Researcher: The target is a YolD-like family protein from Bacillaceae: MSIMPNEKAMDIQRSMSLAMEYQREISVIYLQNGQILHFIGFIHYWNEETDDIRIINTFGDIIRLKLDEVVILYVLEANSLNINTGHHNL

The starting antibody Fv, with its heavy chain (HC) and light chain (LC) each numbered sequentially, is: VH: EVQLVESGGGLVQPKGSLKLSCAASGFTFDDYSMNWVRQAPGKGLEWVARITNEELSYVTYYADSVKDRFTISRDDSQSMLYLQMNNLKTEDTAMYYCVRGMMDYWGQGTSVTVSS VL: DIQMTQSPASLSASVGETVTITCRASGNIGNRFAWFQQKQGKSPQLLVYNTYYLNDGVPSRFSGSGSGTQYSLKINSLQPEDFGSYYCQHGILSTSTFGGGTKLEIK

Structure prediction before any mutation:
């Protein structure tokens, strides 16, 4: 019997793939231990078999979560660290 | 509940040494970088040092004002952060804060006074 | 080395007013800016991270903005609990730099 991923999980996986491909920060809202939490960083590691995800921020902090703990995930625009683009995160 | 409790502050003479400690609880200490930030009496905030987690190989960074005199270290098994301060100067007089990662949690501080 | 110039150094305002505190970097260093509040005798508390994201429990009357070399903290409809000192900060893995601070006093 196969386990059908829901539409939300597939959308999250597509966003994660996009963020990793284009090296974009993500903004993730996730549920752990009954708490809604927020983190901004880069996907450092994603094991697609186990759905283990590690996200690291620019201070070196790491959060560890499972795909099913993700409530919502946004791929952020490139910020002003890329001076050559002239693009700012607005 | 995240808690950071500093200790080891006190009065010390110039050129002396002091070791500060910070006991962490309520979070997975091993996953966070850790910082020391200081505030001289009546002055603003000054970042002092950072140490990364094991995943980033415990790399250390220092403000120029303390480089070669201060050493940041951590003991993940005890959830402790340390600051060894050598060759202390009067300008090192400050409240010293233990600060988690992106600076979302701060301890209450420990006071260091460097005076003749 | 990036220097941070925070202005104004002090500010007097009444409850209900809107105020803006500005931080300017000496070069374009990206949007890794944070804002902290410190009440007298207390540790600083994080208000805003990554330029515009509010930390948990921070009222929506606070907002951060900026790009390039100039970043701002806006406080709409000041409340009595908002008076204190405010610091901007830029941070990356290898270094963190604080602005000189702004003391916000009740008029």

Modeller: All structures and effects here are predicted by computation, not measured.

Researcher: Does LC Y53I make this binder stickier to the target?

Modeller: No, it is predicted to be far less sticky. The CDR-L2 tyrosine rests against target H38 and I40. With isoleucine, no reliable pose emerges, so this sequence may depend on the ring's broad surface.

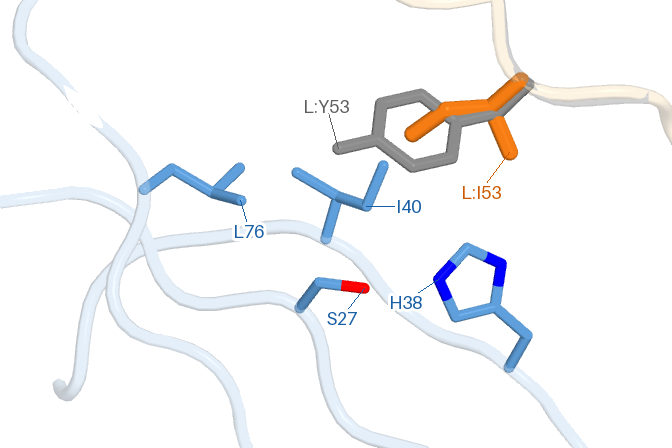
LC Y53I near target H38 and I40, with the old side chain gray, the new one orange and target residues blue. Here and below, any dashes link polar atoms that lie close in one sampled model; the text counts only contacts that most of the models share.

Researcher: Does LC N55L strengthen the binder's hold?

Modeller: Yes, predicted binding strengthens, and this becomes the parent sequence. Neither residue at this CDR-L2 position touches the target consistently, so contacts don't explain the gain.

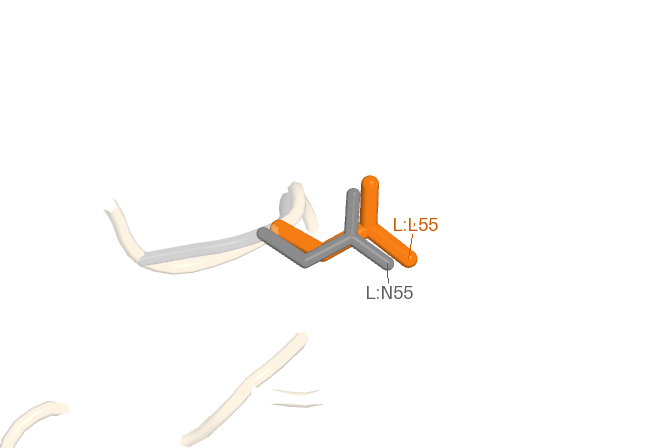
LC N55L, with no target residue close enough to draw.

Researcher: Is HC M102R with LC N31T/R32K beneficial, detrimental or neutral?

Modeller: Detrimental, by prediction. In CDR-H3, arginine keeps methionine's contacts with target F59 and D61. In CDR-L1, lysine preserves the salt bridge to target E25, while position 31 grazes target S80 instead of N79. Placing a charge against F59 may be costly, but no substitution is isolated.

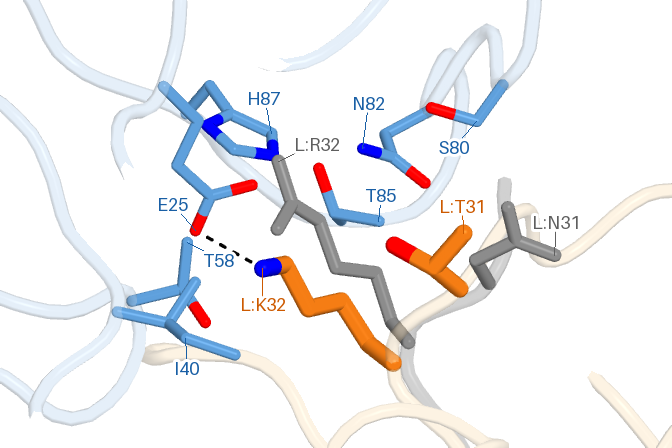
LC N31T/R32K near target E25, T58 and S80.

Researcher: Is HC D31Q with LC I92T/L93R a neutral change?

Modeller: No, it is expected to be detrimental. Glutamine in CDR-H1 gives up a salt bridge to target R64. In CDR-L3, threonine stays peripheral, while arginine adds hydrogen bonds to the target backbone at N57 and T58 but loses leucine's packing with target N89 and L90. Extra hydrogen bonds don't guarantee a gain.

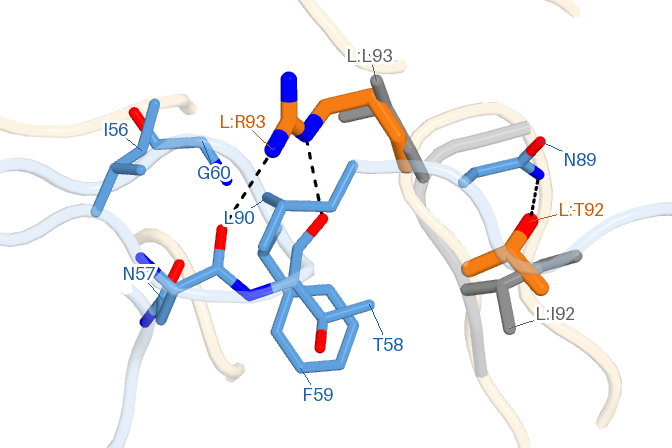
LC I92T/L93R near target N57, T58, F59 and L90.

Researcher: Is the interaction likely to be reinforced by LC N31K/Y53I/D56Y?

Modeller: Yes, likely reinforced, and this becomes the parent sequence. The pose shifts. LC K31 forms a salt bridge with target E25, and LC I53 sits against target I40 and L76. Where aspartate only brushed target I36, LC Y56 covers I29, I36 and H38, and its backbone hydrogen-bonds to H38. LC L55 now reaches H38 too. That largely nonpolar strand surface plausibly suits these side chains, and Y53I's effect evidently depends on its surroundings.

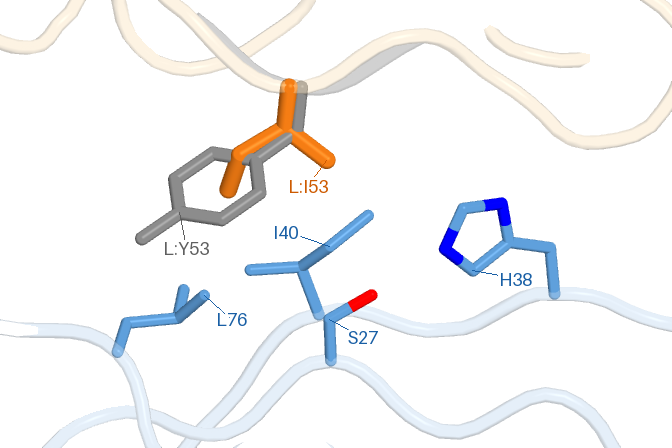
LC Y53I near target H38, I40 and L76, with the old binder laid onto the new pose.

Researcher: Is HC D104S with LC Y49V/Y56W a stronger binder than the parent sequence, or a weaker one?

Modeller: A weaker one, as modelled. Serine in CDR-H3 loses a glancing contact with target H38, while framework valine still meets target I40. Tryptophan retains target I29, I36 and the backbone hydrogen bond but no longer packs against H38. Thinner coverage of H38 may contribute.

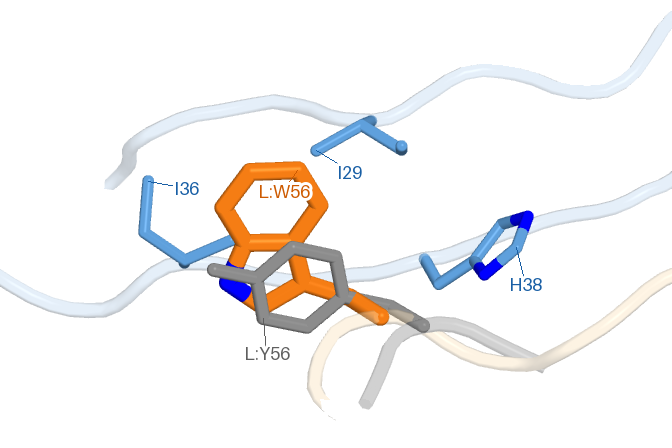
LC Y56W near target I29, I36 and H38.

Researcher: Does LC G27A/L55N/Y56S make the binder stickier?

Modeller: No, predicted stickiness falls sharply, leaving no dependable pose. LC G27 in CDR-L1 has no stable target contact to lose. Small polar residues at LC 55 and 56 probably cannot replace the packing over target I29, I36 and H38.

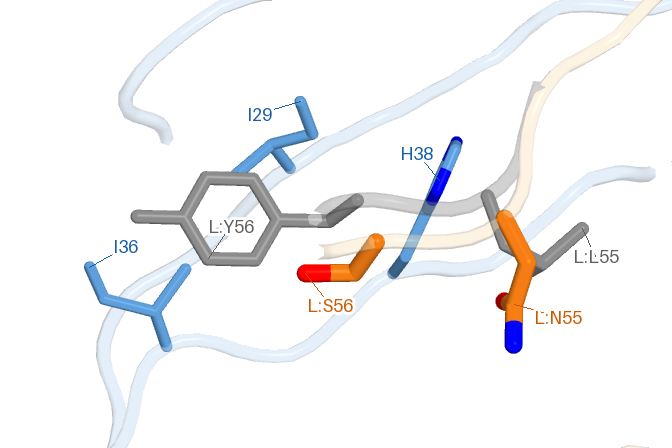
LC L55N/Y56S on the parent pose, near target I29, I36 and H38.

Researcher: Does HC D31W/S33W with LC G91Y strengthen the hold?

Modeller: No, predicted binding gets much weaker, and the pose is uncertain. In the parent sequence, HC D31 pairs with target R64, HC S33 hydrogen-bonds to target D61, and LC G91 in CDR-L3 skims target F59. Large rings may crowd this region, though the blame cannot be divided.

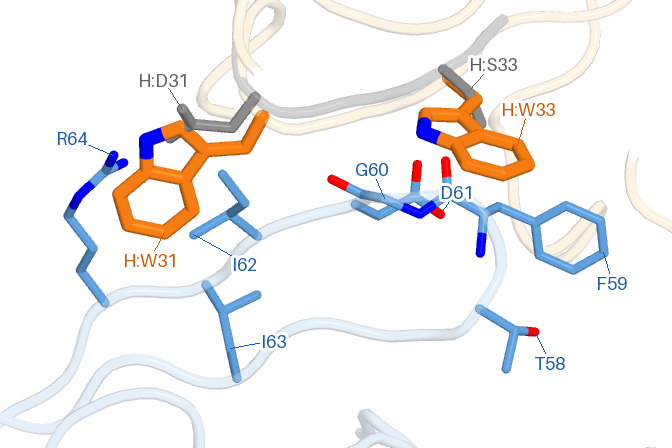
HC D31W/S33W on the parent pose, near target D61, I62 and R64.

Researcher: Which label fits LC K31R/L55H/Y56D: beneficial, detrimental or neutral?

Modeller: Strongly detrimental, as computed. The pose moves, and arginine keeps the salt bridge to target E25 while adding a hydrogen bond to target E77's backbone. However, LC 55 and 56 lose their grip on target I29, I36 and H38, which probably outweighs that addition.

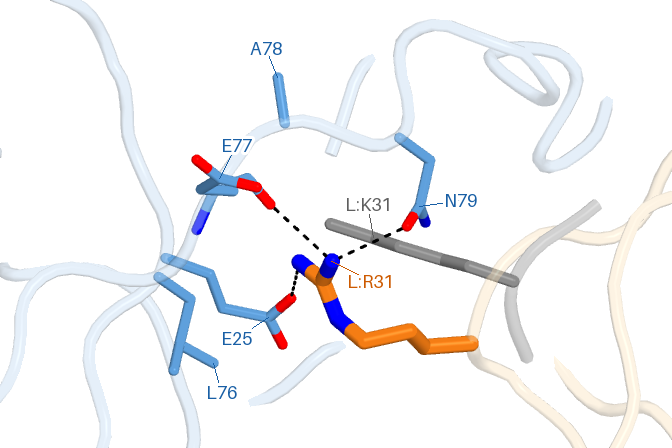
LC K31R near target E25, E77 and N79.

Researcher: Is LC L55N alone neutral?

Modeller: No, it is predicted to be highly detrimental. Leucine lies against target H38, and asparagine yields no credible pose. This substitution alone is enough for a large loss, suggesting that leucine's nonpolar bulk supports the CDR-L2 arrangement.

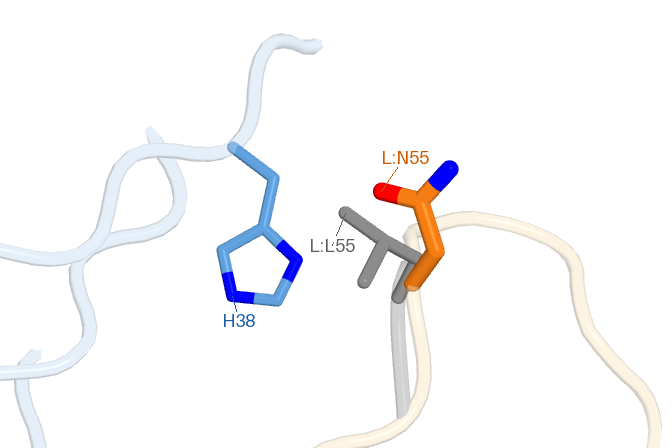
LC L55N on the parent pose, near target H38.

Researcher: Is HC D31W likely to reinforce the interaction?

Modeller: No, it likely leaves it as is, so the parent sequence stays. Tryptophan keeps the backbone hydrogen bond to target I62, and packing against target I63 and R64 apparently offsets the lost salt bridge. The earlier collapse therefore points to HC S33W, LC G91Y or the combination.

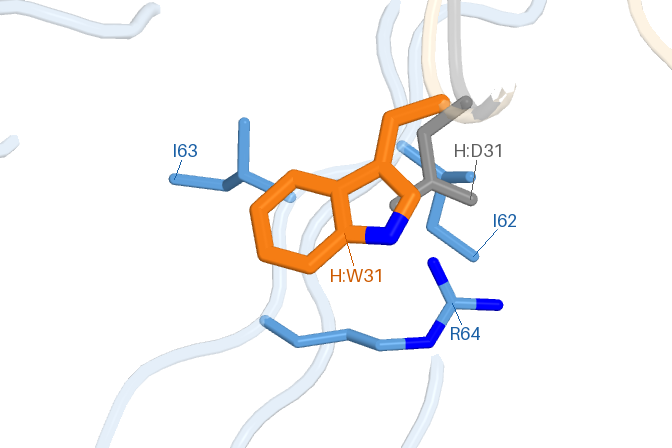
HC D31W near target I62, I63 and R64.

Researcher: Is HC N53Y a stronger binder or a weaker one?

Modeller: A much weaker one, by prediction, with no trustworthy pose. This CDR-H2 asparagine hydrogen-bonds to the backbone of target G60. Tyrosine is probably too long to reproduce that bond and too bulky for the space.

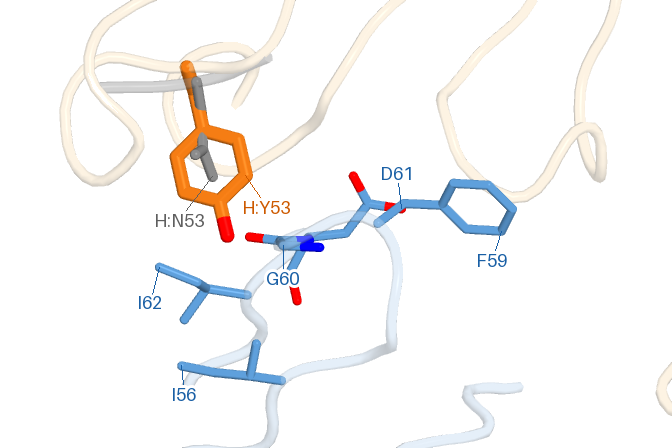
HC N53Y on the parent pose, near target F59, G60 and D61.

Researcher: Does HC D31Q/Y32K with LC Y49M make it stickier?

Modeller: No, it is modelled as far less sticky. Glutamine reduces the salt bridge with target R64 to a hydrogen bond. Lysine still contacts target D61 and adds a bond to target I62's backbone, while methionine still meets target I40. Elsewhere, LC K31 switches from target E25 to E77. Since HC 31 can manage without its charge, losing the two tyrosines may matter more.

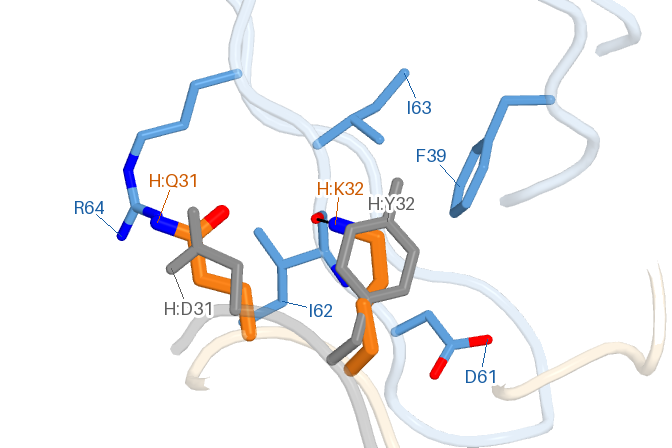
HC D31Q/Y32K near target D61, I62 and R64.

Researcher: Does HC E55Y/L56M with LC G91T strengthen the hold?

Modeller: Yes, computed binding strengthens, making this the parent sequence. In CDR-H2, glutamate touches only target I62, whereas tyrosine spreads across target I56, G60 and I62. Methionine keeps leucine's contact with G60, and threonine turns a light touch on target F59 into packing. Fuller nonpolar coverage plausibly helps, though the three share the credit.

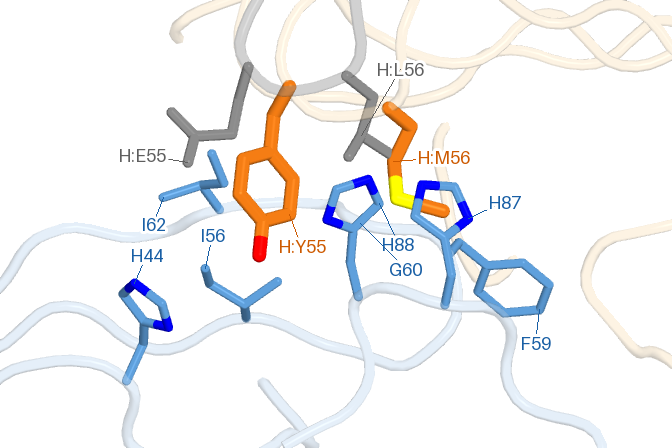
HC E55Y/L56M near target I56, G60 and I62.

Researcher: Is HC D104Q beneficial, detrimental or neutral?

Modeller: Neutral, as predicted, and it is not carried forward. Both residues only graze target H38, so the charge here seems unimportant.

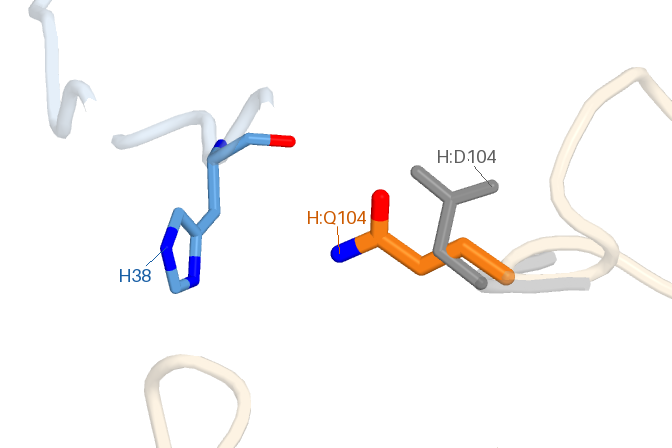
HC D104Q near target H38.

Researcher: Which design is best overall?

Modeller: The one carrying HC E55Y/L56M and LC N31K/Y53I/N55L/D56Y/G91T. It has a confidently modelled interface and is predicted to bind far better than the start: VH: EVQLVESGGGLVQPKGSLKLSCAASGFTFDDYSMNWVRQAPGKGLEWVARITNEYMSYVTYYADSVKDRFTISRDDSQSMLYLQMNNLKTEDTAMYYCVRGMMDYWGQGTSVTVSS VL: DIQMTQSPASLSASVGETVTITCRASGNIGKRFAWFQQKQGKSPQLLVYNTYILLYGVPSRFSGSGSGTQYSLKINSLQPEDFGSYYCQHTILSTSTFGGGTKLEIK

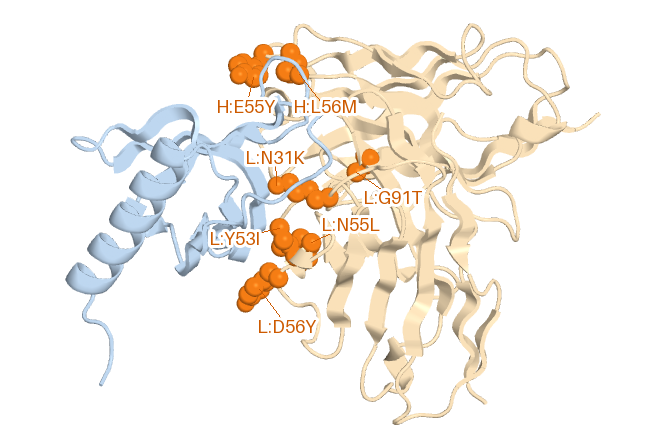
The final complex, with the target pale blue, the binder pale orange and changed side chains as orange spheres.

Researcher: What does this target want from a binder?

Modeller: The predictions favor nonpolar coverage of two regions. Target I29, I36, H38, I40 and L76 suit leucine at LC 55, tyrosine at LC 49 and 56, and, in that setting, isoleucine at LC 53. Target I56 through I62 suits tyrosine at HC 55, with HC M102, LC T91 and LC L93 around F59.

They also favor compact hydrogen-bonding residues, HC S33 and N53, facing target D61 and G60, and positive charges at LC 31 and 32 facing target E25. HC 31 and 104 allow some variation. Avoid polar replacements for LC L55, a ring at HC 53, and combinations that trade nonpolar packing for extra hydrogen bonds.